Nanobody edits at the helix and strand of PurS

The target was PurS from Clostridia, a subunit of phosphoribosylformylglycinamidine synthase, an enzyme of purine biosynthesis. The site was a glutamate-rich helix and the strand beside it.

Target sequence: MFEARIYISLKKGILDLEGKTVKHGLKSLGYDQVEDVKTGKYLVLTLSTADRSAAEQAVEEMCEKLLVNKVMEEYTFELREVEE

Starting nanobody: QVQLVESGGGSVQAGGSLRLSCAASGNTFSIVTLGWFRQAPGKEREGVAALRPRNGATYYADSVKGRFTVSLDNAKNTVYLQMNSLKPEDTALYYCAASTIYRPDLEPLESTVSYWGQGTQVTVSA

Backbone model:
């Protein structure tokens, strides 16, 4: 069994409206040292896949087909073998 | 933990060839990308070539395309960099690198490197 930890963020140059709003809020609370805030999605998948190569391919396909908006977003992931 | 040990560096004349080797040992099952970086004197370290073990996909920097070939021997857990038609500007310290972080873009990115080798010197004289 594998656990996939998937990190999804906006591509460089795409406006992060949530990040801008959070930065504004932090500055209003007195945290003027905040230069930038970026937001993203974090997904944790548990897979019953038998081997690491198959798990890697499956997670790549899930990201390309559903989990990631390839026009506006980019992603990385890590796989960890976990006990069943 | 993964250990990477480079070999095969040395001095050659322009137009010559060298093959670098990088033997990987330890817990290598988690490696999703193997690659090579280089650092010339006075320059930033740059990605040269990379290979994805799962499907054999490769990447080459524009400066080395057609001259360098990266390959993997799974039985030996060894990645190779075949360097042909070498130029003086290829003179650099070459580093083997391995990553456990999957990226769809295979272009090497230092911030995602999990393990580095010690480096092997390549010197190309005019």
């Amino acid at each position: 069994m594998f656990e996939a930890r998937i990190y999804i963020s906006l591509k460089k140059g795409i406006l992060d409206l949530e990040g801008k709003t959070v930065k504004h809020g932090l500055k209003s609370l007195g945290y003027d040292q905040v230069e930038d805030v970026k937001t993203g999605k974090y997904l944790v998948l548990t897979l019953s896949t038998a081997d690491r190569s198959a798990a890697e391919q499956a997670v790549e396909e899930m990201c390309e087909k559903l989990l990631v908006n390839k026009v506006m977003e980019e992603y990385t992931f890590e796989l960890r073998e976990v006990e069943e | 933990q993964v250990q990477l040990v480079e070999s095969g560096g040395g001095s050659v004349q322009a137009g010559g060839s060298l093959r670098l080797s990088c033997a990987a040992s330890g817990n290598t099952f988690s490696i999703v990308t193997l690659g090579w970086f280089r650092q010339a004197p006075g320059k930033e370290r740059e990605g040269v070539a990379a290979l994805r073990p799962r499907n054999g996909a490769t990447y080459y920097a524009d400066s080395v395309k057609g001259r360098f070939t990266v390959s993997l021997d799974n039985a030996k857990n060894t990645v190779y960099l075949q360097m042909n038609s070498l130029k003086p500007e290829d003179t650099a310290l070459y580093y083997c690198a391995a990553s456990t972080i999957y990226r769809p873009d295979l272009e090497p990115l230092e911030s995602t490197v999990s393990y580095w080798g010690q480096g092997t010197q390549v010197t190309v004289s005019a």

Residues are numbered sequentially along each chain, not by an antibody scheme. All structures and outcomes here were computed, and none was measured at the bench.

The target's helical face offered R52, S53, E56, Q57, E60 and E64, and its strand ran from Y75 to L79. At the start, the nanobody's R54 formed salt bridges with E56 and E60, while its Y102 spanned helix and strand. Its I101 and P104 rested on the strand, and its F29 backbone hydrogen-bonded to the target's R52. Every edit below was made in the nanobody, on the best design so far, the working design.

Trial 1. V32F+A57K improved predicted binding and became the working design. In CDR1, V32 had only grazed the target's E56, whereas F32 lay against E56, F77 and L79, although the binder's I101 lost touch with E78. Position 57 in CDR2 made no lasting contact in either form. A ring reaching the hydrophobic strand residues was a plausible explanation, but the edits were not separated.

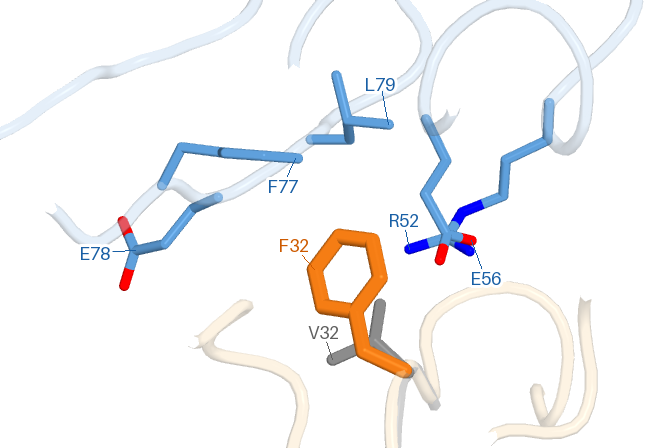
V32F near target E56, F77 and L79, with the old side chain gray, the new one orange and target residues blue. In every panel, a dashed line is a polar contact in that particular model; the text follows the consensus of the predictions, so the two can differ.

Trial 2. P104F scored far below the working design. This CDR3 proline had sat against the target's Y75, and with phenylalanine there the complex could not be placed reliably. Proline restricts the backbone, so the edit may have loosened the loop or added too much bulk.

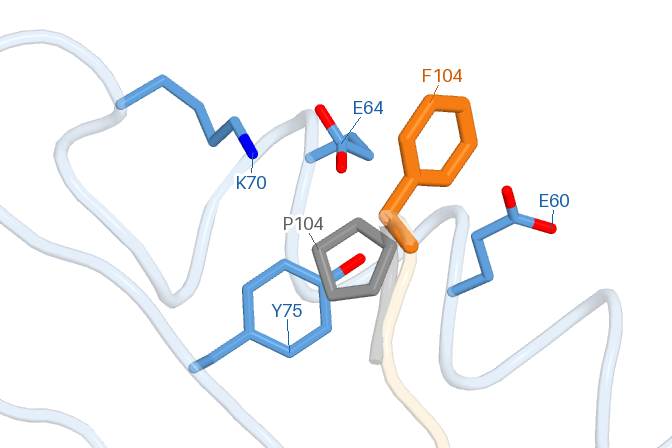
P104F laid onto the earlier design's pose, near target E60, E64, K70 and Y75.

Trial 3. T100R+Y102F sharply reduced predicted binding. In CDR3, T100 had brushed the target's F77 and E78. Y102 had packed against E56, E60, Y75 and F77, with a hydrogen bond to E60 and another, backbone to backbone, with F77. No dependable arrangement emerged to show which edit mattered.

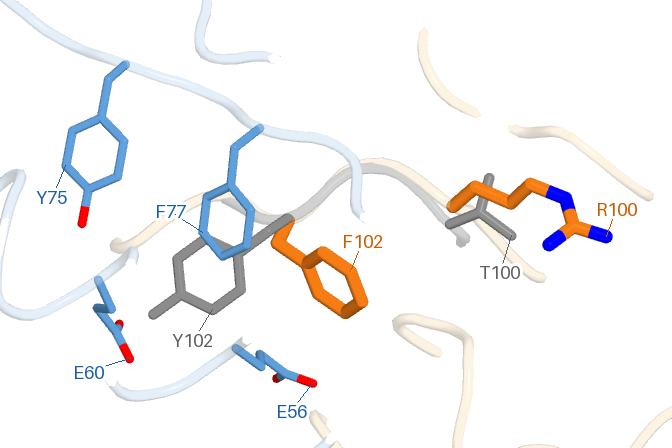
Y102F and T100R, with target E56, E60, Y75 and F77.

Trial 4. With T100I+Y102N, the design fell well below the working design. Isoleucine removed threonine's hydroxyl at the edge of the interface, and asparagine replaced the ring between the target's helix and strand with a small amide. Lost packing could have contributed, but the docking was too uncertain to tell.

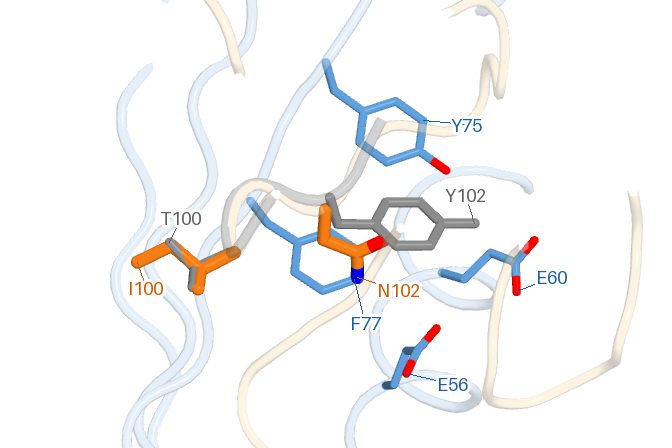
Y102N and T100I laid onto the earlier design's pose, with target E56, E60, Y75 and F77.

Trial 5. R54D+P104L greatly reduced predicted binding. In CDR2, R54 had lain along the target's S53, E56 and Q57 and paired with E56 and E60. Aspartate would bring a negative charge to those glutamates, while leucine removed the proline beside Y75. Either could explain why no clear binding mode remained.

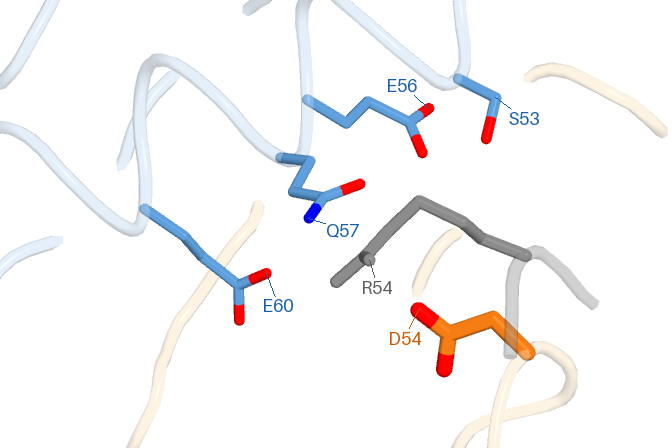
R54D, with target S53, E56, Q57 and E60.

Trial 6. R54I on its own scored far lower than the working design. Isoleucine still touched the target's S53 and E56, but both salt bridges and the Q57 contact disappeared. This suggested that hydrophobic packing could not replace a long, positive side chain on the acidic helix.

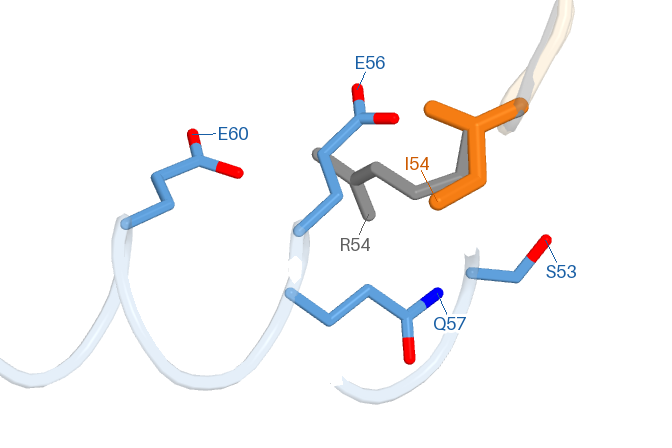
R54I, with target S53, E56, Q57 and E60.

Trial 7. Under Y102F+P104N, predicted binding dropped steeply. The pair removed the hydroxyl that had bonded to the target's E60 and put a more flexible, polar residue where proline had met Y75. The nanobody's position became uncertain, and this trial could not distinguish the two effects.

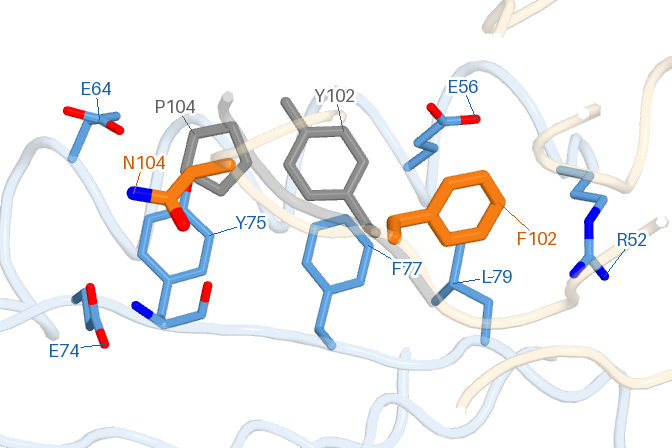
Y102F and P104N, with target residues including E56, E64, Y75 and F77.

Trial 8. R54N+Y102K landed far beneath the working design. Neutral asparagine could not form arginine's salt bridges with the target's E56 and E60. Lysine offered a positive charge nearby, but at the expense of the ring against Y75 and F77. No credible complex resulted.

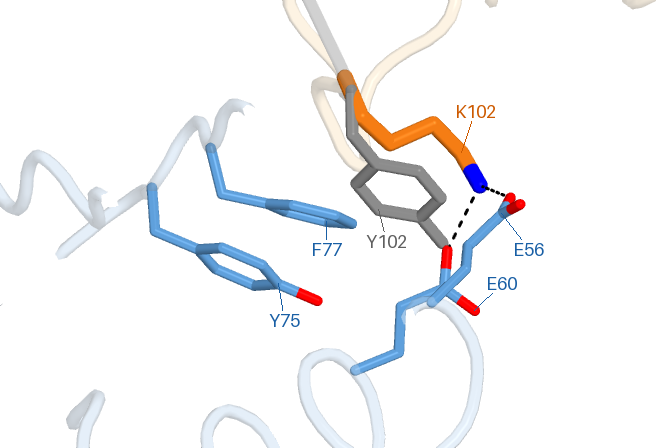
Y102K, with target E56, E60, Y75 and F77.

Trial 9. R54K+Y102S also cut predicted binding heavily, leaving the binding mode unresolved. Lysine kept the charge facing the target's glutamates, and serine kept a hydroxyl, though without tyrosine's reach or surface. Because both changed together, whether lysine could stand in for arginine stayed open.

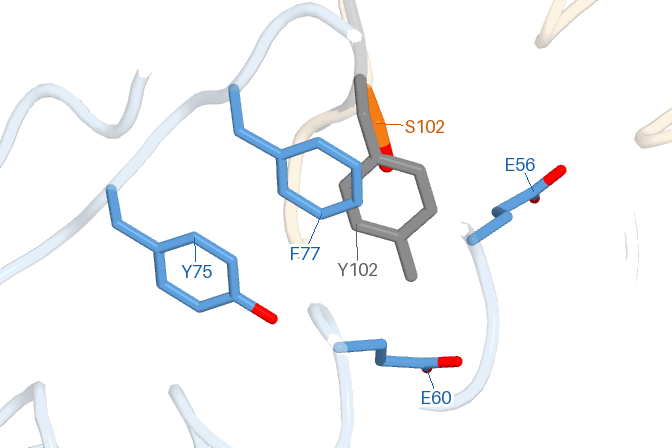
Y102S laid onto the earlier design's pose, with target E56, E60, Y75 and F77.

Trial 10. F32N+Y102G scored a long way below the working design. It removed both rings that had met the target's E56 and F77, leaving an amide and a residue with no side chain. Losing so much packing probably explained the lack of a settled complex.

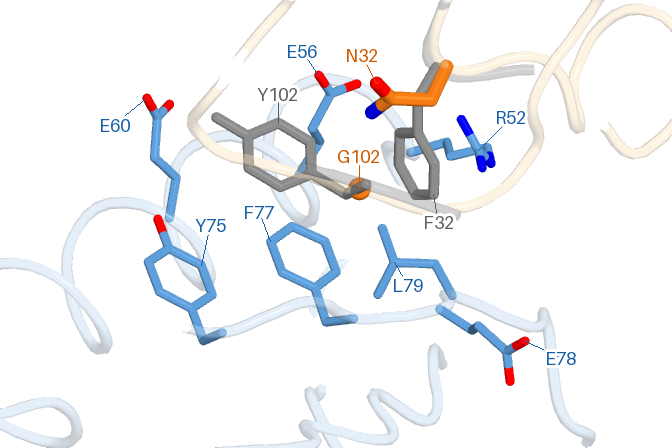
Y102G and F32N laid onto the earlier design's pose, with target residues including E56, Y75, F77 and L79.

Trial 11. Y102F alone improved predicted binding and was carried forward. Phenylalanine kept the packing on the target's E56, E60, Y75 and F77 and the backbone bond with F77, giving up only the hydrogen bond to E60. Perhaps that bond had not repaid the cost of taking the hydroxyl out of water. In hindsight, T100R and P104N were the likely liabilities in trials 3 and 7.

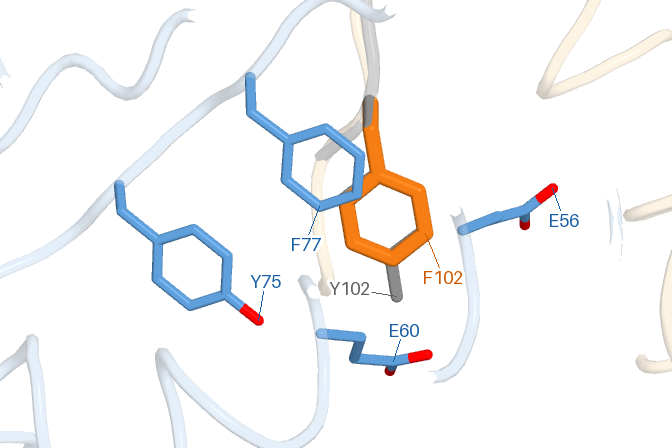
Y102F, with target E56, E60, Y75 and F77.

Trial 12. F102Y+T112L reduced predicted binding by a wide margin. Tyrosine restored the hydrogen bond to the target's E60, and CDR3 position 112 had no persistent target contact before or after. The contacts did not explain so large a fall. Since the tyrosine and phenylalanine designs had differed less in trial 11, T112L may have contributed indirectly.

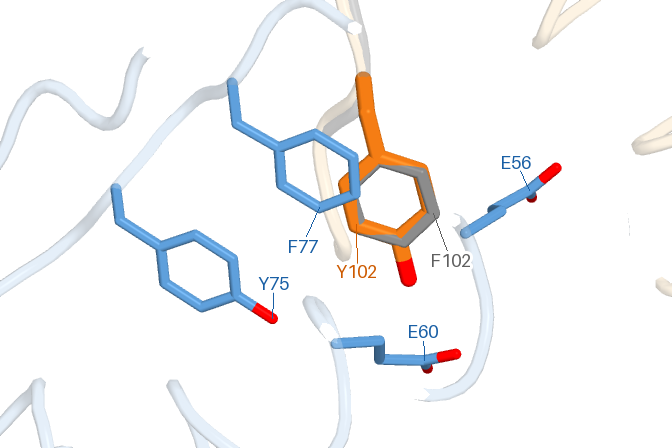
F102Y, with target E56, E60, Y75 and F77.

Trial 13. F32D put the design far below the working design, with no trustworthy docking. A ring that had covered the target's E56, F77 and L79 became a short carboxylate. That was probably unsuitable twice over, offering little to the hydrophobic residues and repelling the glutamate.

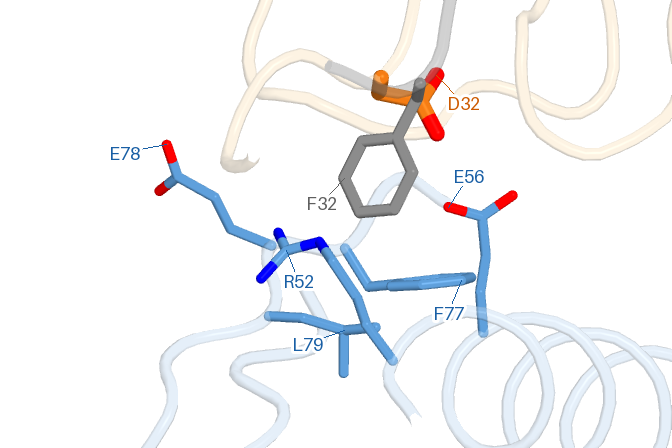
F32D, with target R52, E56, F77, E78 and L79.

Trial 14. Predicted binding was much reduced by F102K+P104L. The ring against the target's Y75 and F77 gave way to a flexible, charged chain, and the proline against Y75 to leucine. The complex was poorly defined, and neither edit could be singled out.

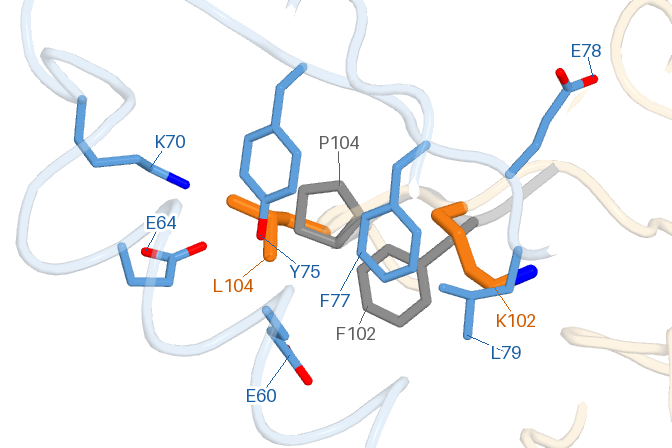
F102K and P104L laid onto the earlier design's pose, with target residues including E60, Y75 and F77.

Trial 15. R52N, in the nanobody's CDR2, scored far below the working design. This arginine had only skimmed the target's E56, yet without it no reliable placement was found. So light a contact did not account for the result. The arginine may have supplied favorable charge near the acidic helix or supported the binder's loops.

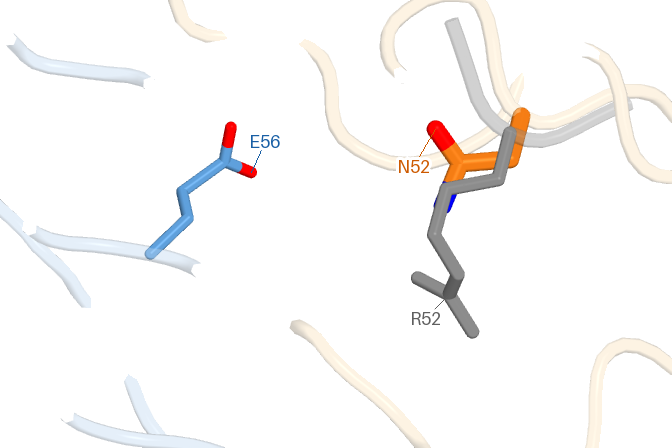
The nanobody's R52N, with target E56.

Trial 16. S30W+F102M brought a large reduction in predicted binding. In CDR1, S30 had lightly touched the target's R52, and tryptophan might have crowded that spot. Methionine kept position 102 hydrophobic but lacked a flat ring to lay against Y75 and F77. With the docking uncertain, both explanations stayed possible.

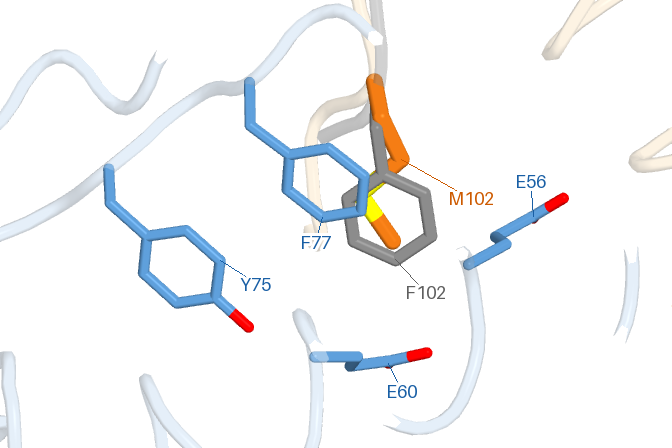
F102M, with target E56, E60, Y75 and F77.

Trial 17. F29Q+P53V scored above the working design and replaced it. In CDR1, Q29 kept the backbone hydrogen bond to the target's R52 but lost the packing that F29 had made there in the working design. Position 53 in CDR2 had no stable target contact either way. The contacts did not explain the gain, and neither edit was tested alone.

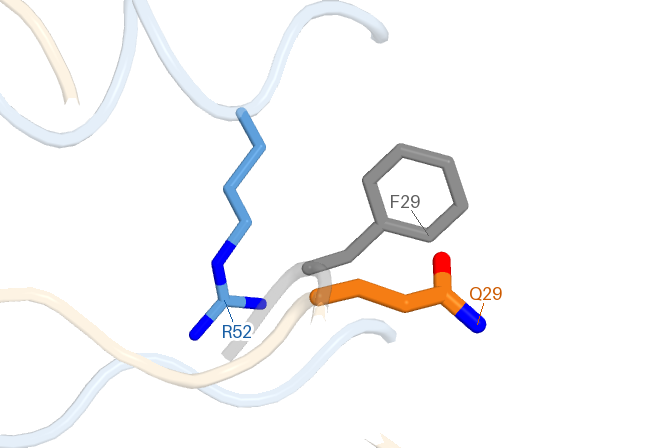
F29Q, with target R52.

The best design overall came from trial 17 and carried F29Q+V32F+P53V+A57K+Y102F. Its predicted binding was greatly improved over the start, and its interface was modelled with confidence.

Final nanobody: QVQLVESGGGSVQAGGSLRLSCAASGNTQSIFTLGWFRQAPGKEREGVAALRVRNGKTYYADSVKGRFTVSLDNAKNTVYLQMNSLKPEDTALYYCAASTIFRPDLEPLESTVSYWGQGTQVTVSA

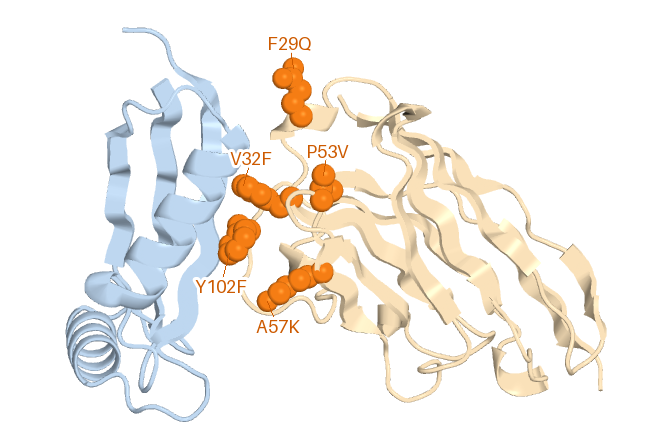
The whole final complex, with the target pale blue, the binder pale orange and side chains that differ from the start as orange spheres.

For this target, the predictions favored two aromatic rings beside a positive charge. The binder's F32 covered the target's E56, F77 and L79, and its F102 spanned helix and strand, with no need for a hydroxyl. Its R54 supplied the long, positive side chain for E56 and E60. Around this core, the binder's P104 met Y75, its I101 met T76, and backbone hydrogen bonds tied positions 29 and 102 to the target's R52 and F77.

The predictions argued against an acid at binder position 32, against giving up the charge at 54, and against replacing P104 or the binder's own R52, light as its contact was. Non-aromatic residues at 102 and changes to T100 also fared poorly, though they were only tried alongside other edits.